# Nanobody design against an ATP synthase delta/epsilon subunit

The target was the ATP synthase F1 complex delta/epsilon subunit N-terminal domain-containing protein from Candidatus Amesbacteria.

Target sequence: MAKLALQVEVRSRQGLMFEGELFALSSFNKTGPFDVLPTHTNFITMIKDKLTLRRQDGRTEEINVADGVMMVEGNKVKVFLGITKT

Starting nanobody, numbered sequentially along the chain: EVQLVESGGGQVETGGSLRLSCQASGSISRFSLVAWFRQRPGKEREFVATIVIKDGETTYGSSVKGRFTISRDNAKSTVYLQMNSLKPEDTAVYYCYAIRGAKASWGQGTQVTVSS

Predicted starting complex, target first:
Amino acid sequence: MAKLALQVEVRSRQGLMFEGELFALSSFNKTGPFDVLPTHTNFITMIKDKLTLRRQDGRTEEINVADGVMMVEGNKVKVFLGITKT
Amino acid sequence: EVQLVESGGGQVETGGSLRLSCQASGSISRFSLVAWFRQRPGKEREFVATIVIKDGETTYGSSVKGRFTISRDNAKSTVYLQMNSLKPEDTAVYYCYAIRGAKASWGQGTQVTVSS
Repeated sequence: MAKLALQVEVRSRQGLMFEGELFALSSFNKTGPFDVLPTHTNFITMIKDKLTLRRQDGRTEEINVADGVMMVEGNKVKVFLGITKT
Repeated sequence: EVQLVESGGGQVETGGSLRLSCQASGSISRFSLVAWFRQRPGKEREFVATIVIKDGETTYGSSVKGRFTISRDNAKSTVYLQMNSLKPEDTAVYYCYAIRGAKASWGQGTQVTVSS
């Protein structure tokens, strides 16, 4: 039984902000907007501006992003926000 | 932004077939993903099928796998849902959904009713 889902964890310096199953993610890097789908791709990117969490029913939640890193491995995604110190 | 218009809904007997269409106002070649969702009476909206535009990879919900087929025609800017072996439990409003450039769009929905 194939299931279209990302397993996502979003953390900041203050701790866990989100953990759960999502249909997709969207964010921005220096090349522009991009989308993460459960398609077994692997990559790491810096992110900025906004992280959009797309739920299985199509509802969305947004987190503002000053700076962060996103790591994608297959259907697993880890996001760390607030990585730059002043 | 992109507008999505569904068509092809209607009433059909159990065991019958329907083909839904989702026509986009612009080229679908720039989309990340197009999907079909449905909302059955009294239920939350649920995932039905997806197609990843870049490589054509498809995924189906477990209740429709083997009976439904998602496909596309880039020249017509259209995504289809072929629904075979329909059951009363497939009665729902079916919605087209697309992601492009960190934005999502929904169609207005088309009603499918499967009678016994």

All structures and effects of sequence changes were computed, and none was measured.

## 1. Leu33→Gly/Thr59→Ala

The double swap Leu33→Gly/Thr59→Ala was strongly disfavored by the calculation. In the parent sequence, Leu33 in CDR1 lay against target Phe23 and Leu37, and Thr59 in CDR2 touched target Leu4. The candidate could not be placed reliably on the target. Both swaps removed side-chain surface from hydrophobic contacts, a plausible cause, though their effects could not be separated.

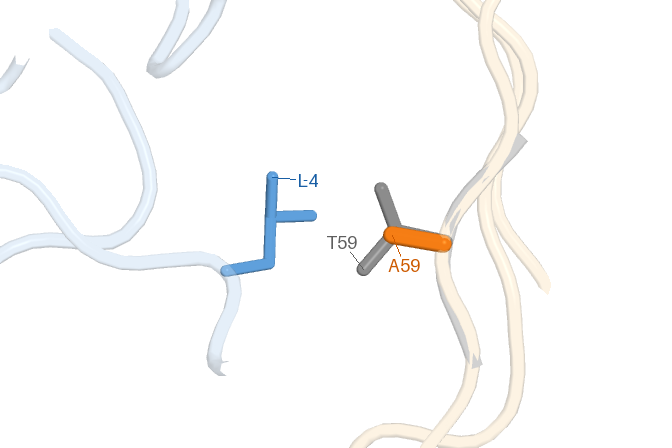
Thr59→Ala overlaid on the parent pose near target Leu4, with the old side chain gray, the new one orange and target residues blue. Each close-up shows one of several predicted models, with close polar atoms joined by dashes; the description keeps to bonds found in a majority of the models.

## 2. Ser32→Ala/Thr59→Tyr

With Ser32→Ala/Thr59→Tyr, computed binding went up. In CDR1, Ala32 gave up the serine's hydrogen bond to target Asp35 but stayed in contact with that residue. Tyr59 met target Leu4, as threonine had, while binder Thr50 lost touch with target Phe23. These contacts did not explain the gain or show which swap produced it. The candidate became the parent sequence.

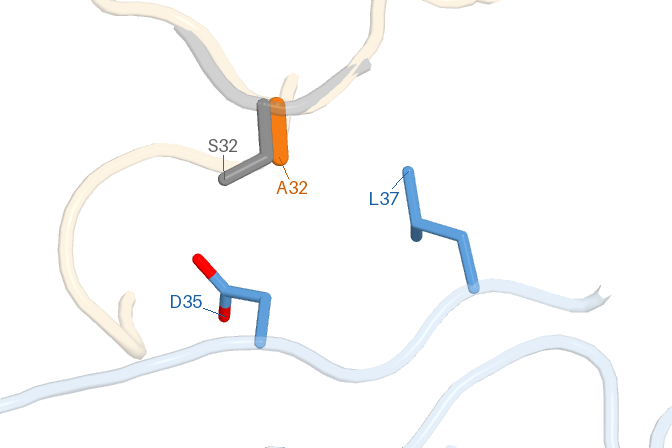
Ser32→Ala with target Asp35 and Leu37.

## 3. Gly101→Arg

Gly101→Arg was predicted to boost binding greatly. This CDR3 glycine had only grazed target Pro33 and Asp35. Arginine rested against Pro33 and made a backbone hydrogen bond to Asp35. No salt bridge appeared, so the benefit probably came from added packing and a better seated loop along this target strand. The swap was carried forward.

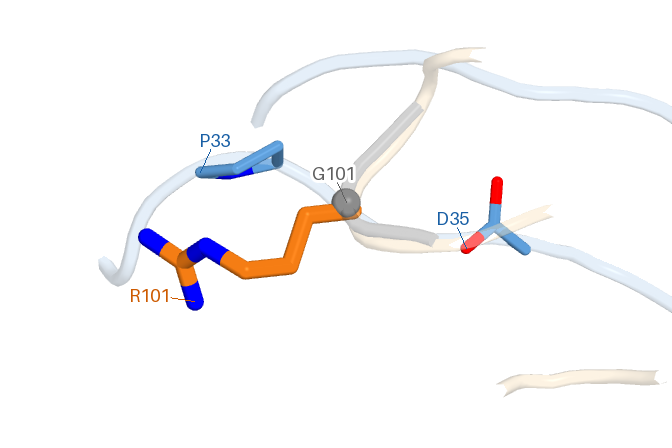
Gly101→Arg beside target Pro33 and Asp35.

## 4. Arg100→Lys

Arg100→Lys left computed binding essentially unchanged. Both side chains at this CDR3 position were positively charged, and both made only glancing contact with target Asp35, so little was at stake. The parent sequence kept Arg100.

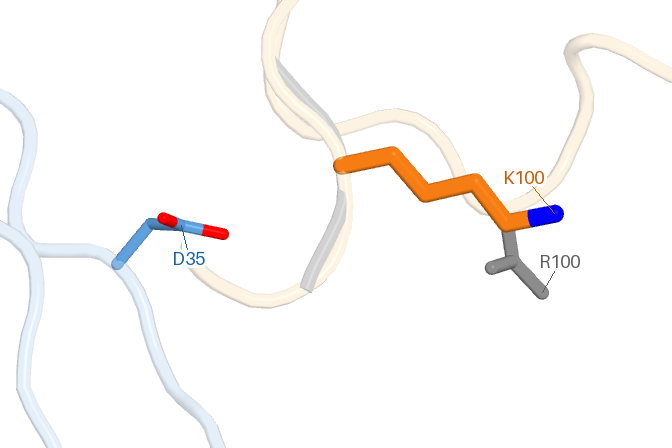
Arg100→Lys near target Asp35.

## 5. Ala102→Ser

The Ala102→Ser candidate came out far behind in the prediction and was dropped. Ala102 in CDR3 had nestled against target Phe28 and Pro33, with backbone hydrogen bonds to target Asp35 and Arg54. Serine kept those bonds and the Pro33 contact, and added hydrogen bonds to the backbone of target Ser27 and Phe34, but it lost Phe28. A small nonpolar side chain apparently suited this spot better than extra hydrogen bonds did.

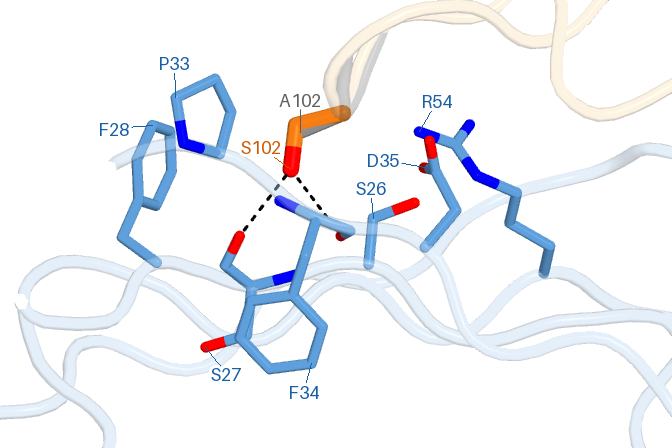
Ala102→Ser among target Ser27, Phe28, Pro33, Phe34, Asp35 and Arg54.

## 6. Tyr59→Phe

The calculation was indifferent to Tyr59→Phe. Either ring leaned on target Leu4, suggesting that the tyrosine hydroxyl contributed little. Tyr59 stayed.

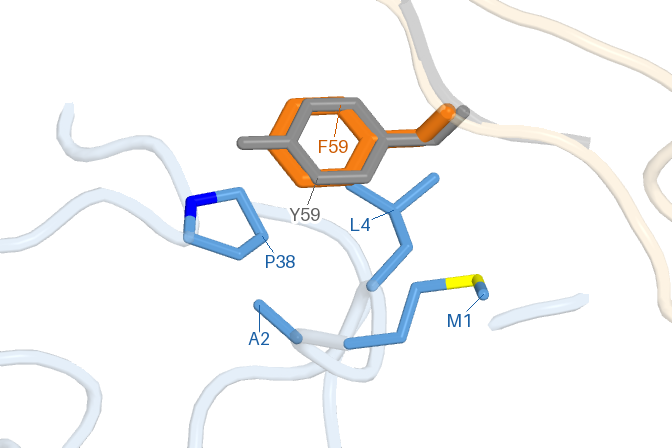
Tyr59→Phe with target Met1, Leu4 and Pro38.

## 7. Arg101→Pro

Computed binding went down sharply with Arg101→Pro. Proline still touched target Pro33, but the backbone hydrogen bond to target Asp35 disappeared. Proline has no amide hydrogen to donate and restricts the backbone, and either property could have disturbed the fit of CDR3. Arg101 was retained.

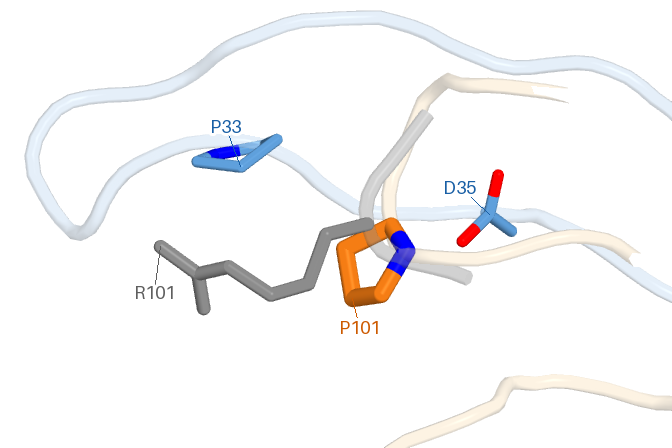
Arg101→Pro beside target Pro33 and Asp35.

## 8. Tyr97→Trp

Tyr97→Trp was heavily disfavored by the calculation and was not kept. Tyr97, at the start of CDR3, had sat against target Phe23, whereas the tryptophan candidate had no dependable binding pose. The larger ring may not have fit at Phe23, which binder Leu33, Phe37 and Phe47 also contacted.

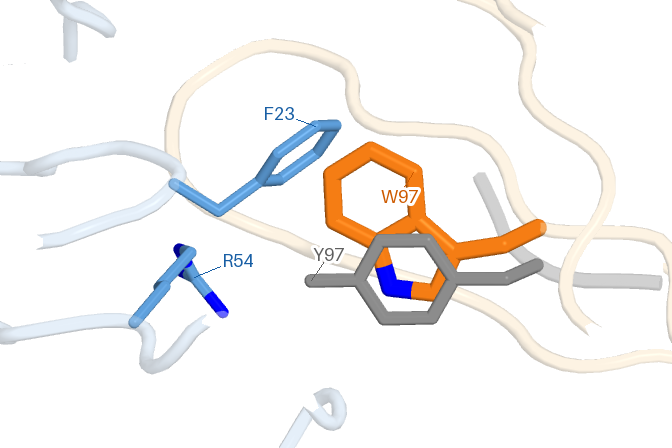
Tyr97→Trp with target Phe23 and Arg54.

## 9. Ala102→Asp

Ala102→Asp was predicted to diminish binding severely and was discarded. The model no longer settled on a pose, so the new contacts were unknown. Aspartate would have put a larger, charged group where alanine met target Phe28 and Pro33, close to the like-charged target Asp35. As with serine, the result pointed to a site that preferred something small and nonpolar.

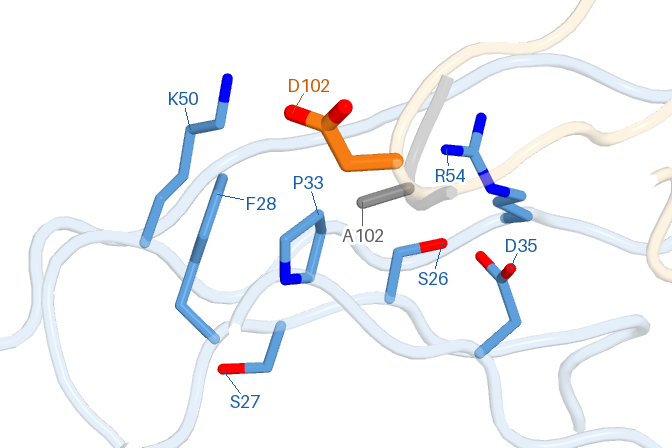
Ala102→Asp among target Ser26, Phe28, Pro33, Asp35, Lys50 and Arg54.

## 10. Lys103→Gln

Lys103→Gln came out about level with the parent sequence, which stayed as it was. Lysine and glutamine at this CDR3 position each just brushed target Arg54. Removing a positive charge near that arginine brought no evident benefit, probably because the contact was so marginal.

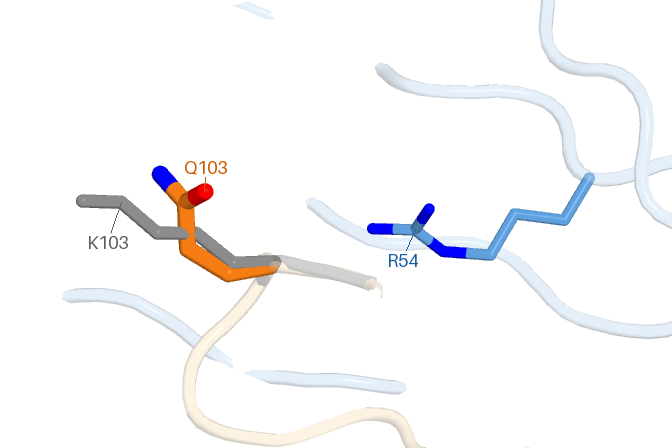
Lys103→Gln near target Arg54.

## 11. Val52→Phe

The calculation favored Val52→Phe. Valine in CDR2 had reached only target Leu37, while the phenylalanine ring spanned target Leu4, Leu37, Pro38 and Thr39. Fuller coverage of these largely nonpolar loop residues was the likely source of the gain. This candidate became the parent sequence.

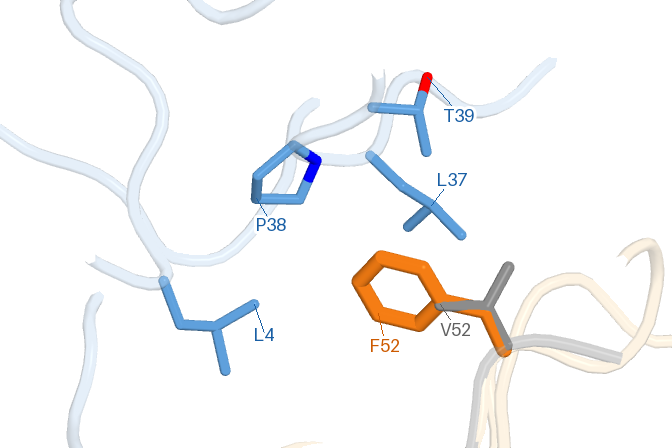
Val52→Phe with target Leu4, Leu37, Pro38 and Thr39.

## 12. Ala32→Arg

Ala32→Arg came out behind in the prediction and was set aside. In the parent sequence, Ala32 by now touched both target Asp35 and Leu37. Arginine kept both contacts and added a hydrogen bond to the Asp35 backbone, but formed no salt bridge with its side chain. The contacts alone did not account for the decline; the long side chain may have been costly to accommodate.

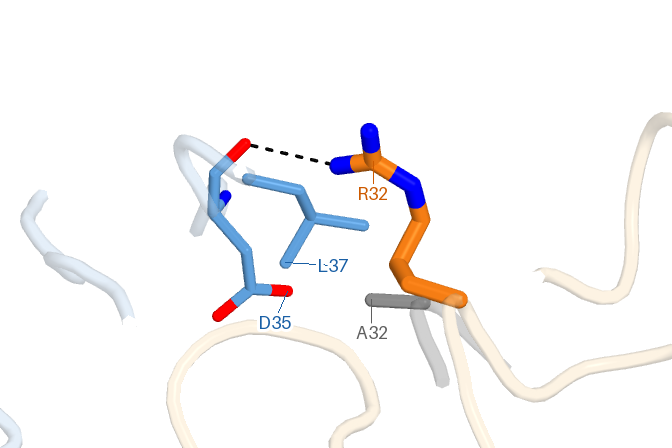
Ala32→Arg beside target Asp35 and Leu37.

## 13. Ala32→Met/Phe52→Leu

For Ala32→Met/Phe52→Leu, computed binding went down steeply. Met32 preserved the contacts with target Asp35 and Leu37. Leu52, however, only skimmed target Leu37 and Thr39 and no longer reached Leu4 or Pro38. In CDR3, Ile99 also lost target Arg54 and Ala102 lost target Phe28. Poorer coverage at position 52 and crowding at position 32 could each have contributed, and neither swap was kept.

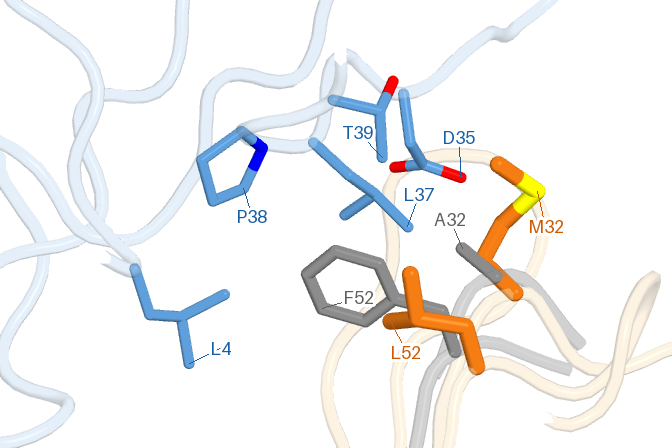
Ala32→Met/Phe52→Leu with target Leu4, Asp35, Leu37, Pro38 and Thr39.

## 14. Leu33→Phe/Tyr97→Ser

The Leu33→Phe/Tyr97→Ser candidate fell far behind the parent sequence in the prediction and was dropped. Both original residues had contacted target Phe23, and Leu33 had also met target Leu37. No trustworthy pose emerged once one side chain was enlarged and the other shortened. The packing around Phe23 may have depended on their shapes, but the loss could not be assigned to either swap.

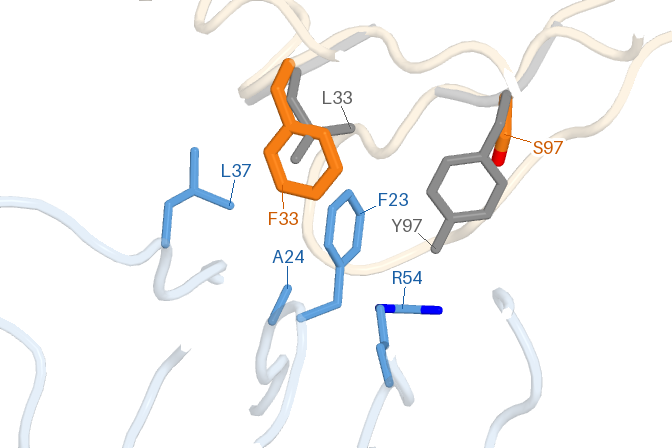
Leu33→Phe/Tyr97→Ser overlaid on the parent pose near target Phe23, Ala24, Leu37 and Arg54.

## 15. Tyr59→Thr

Tyr59→Thr made no appreciable difference to computed binding, and Tyr59 remained. The restored threonine touched target Leu4 just as tyrosine had, so an aromatic ring seemed unnecessary here. This hinted that Ser32→Ala had supplied the gain in candidate 2, although the parent sequence had since acquired Arg101 and Phe52, the latter also covering Leu4.

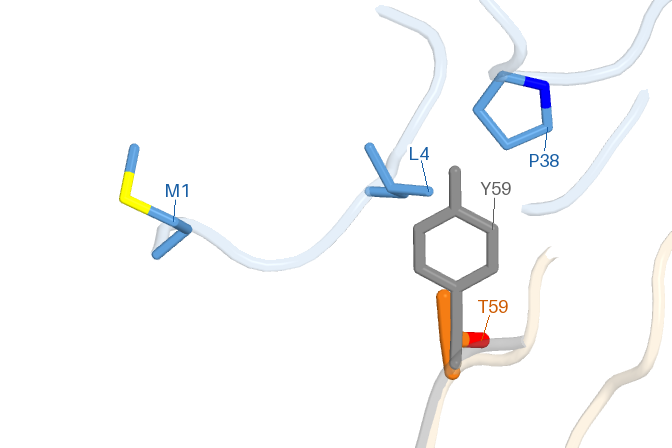
Tyr59→Thr with target Met1, Leu4 and Pro38.

## 16. Ala32→Tyr

The calculation strongly disfavored Ala32→Tyr, and alanine stayed. With a bulky ring in place of the methyl group that had met target Asp35 and Leu37, the nanobody's position became uncertain. Together with the arginine and methionine candidates, this suggested limited room at position 32.

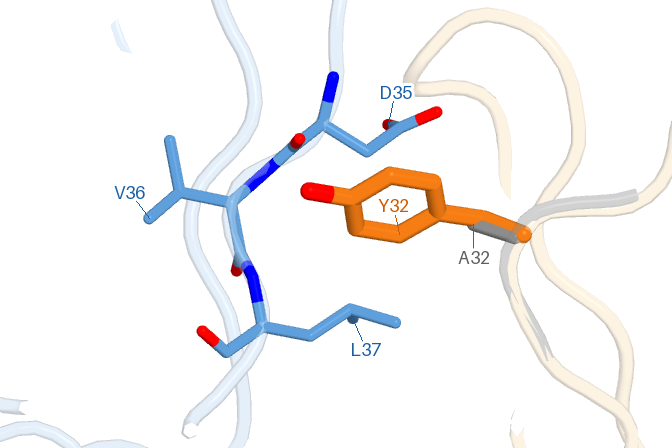
Ala32→Tyr overlaid on the parent pose near target Asp35, Val36 and Leu37.

## 17. Tyr59→Thr/Ile99→Leu

Tyr59→Thr/Ile99→Leu was predicted neither to boost nor to diminish binding, and was not carried forward. Thr59 again touched target Leu4, and Leu99 in CDR3 lay against target Asp35 and Arg54 as isoleucine had, although binder Ala102 lost contact with target Phe28. Since Tyr59→Thr alone had been neutral, leucine appeared to be an acceptable stand-in at position 99. Losing the Phe28 contact was evidently not always costly.

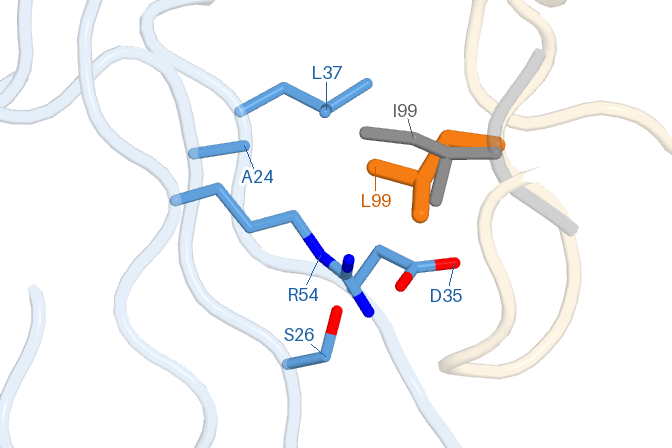
Ile99→Leu among target Ala24, Ser26, Asp35, Leu37 and Arg54.

## 18. Ile99→Thr

Ile99→Thr sent computed binding far down and was discarded. Isoleucine had fitted against target Asp35 and Arg54, but threonine yielded no reliable complex. Threonine is also branched, yet smaller and more polar. Given that leucine was tolerated, the site probably needed hydrocarbon bulk, even though its target neighbors were charged.

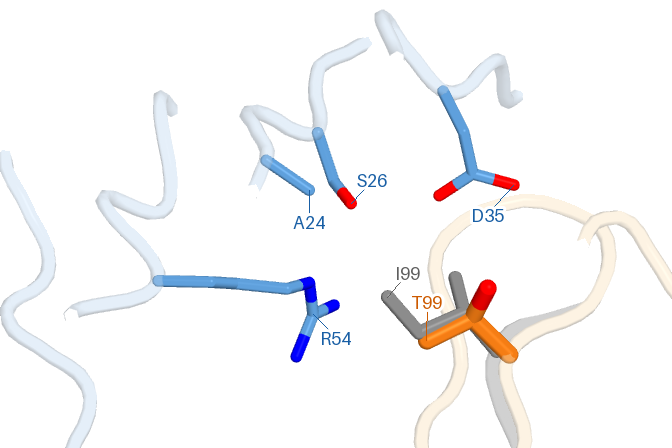
Ile99→Thr among target Ala24, Ser26, Asp35 and Arg54.

## The best design and what the predictions favor

Candidate 11 was the best overall. It carried Ser32→Ala/Val52→Phe/Thr59→Tyr/Gly101→Arg and came out far ahead of the starting nanobody in the prediction, with a confidently modelled interface.

Final sequence: EVQLVESGGGQVETGGSLRLSCQASGSISRFALVAWFRQRPGKEREFVATIFIKDGETYYGSSVKGRFTISRDNAKSTVYLQMNSLKPEDTAVYYCYAIRRAKASWGQGTQVTVSS

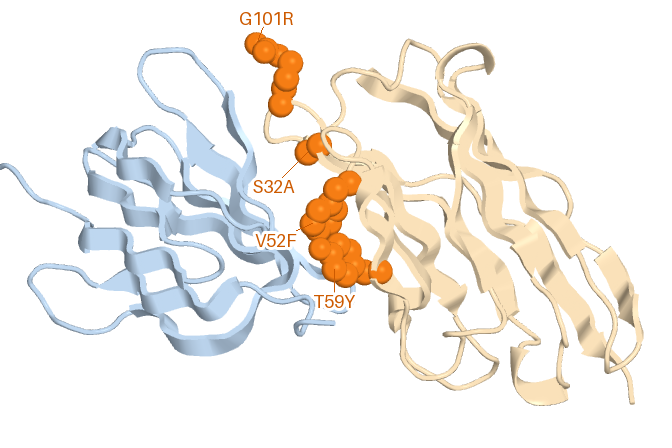
The final complex, with the target pale blue, the nanobody pale orange and the side chains that differ from the start as orange spheres.

The predictions favored close nonpolar packing over target Leu4, Phe23 and Leu37. Binder Leu33 and Tyr97 met Phe23 alongside framework Phe37 and Phe47, and every candidate that altered position 33 or 97 fared much worse. Position 52 did best with an aromatic ring broad enough to reach from target Leu4 to Thr39.

Along target Pro33, Asp35 and Arg54, the predictions favored a CDR3 held by backbone hydrogen bonds from positions 101 and 102. The preferred side chains were isoleucine or leucine at 99, arginine at 101 and alanine at 102, with another alanine at position 32 in CDR1. Position 59 accepted tyrosine, phenylalanine or threonine, and positions 100 and 103 each tolerated the one swap tried.

The calculation argued against bulk at binder position 32, threonine at 99, proline at 101 and polar or charged groups at 102. Added side-chain hydrogen bonds at 32 and 102 did not improve predicted binding, and this surface seemed to reward a close fit more.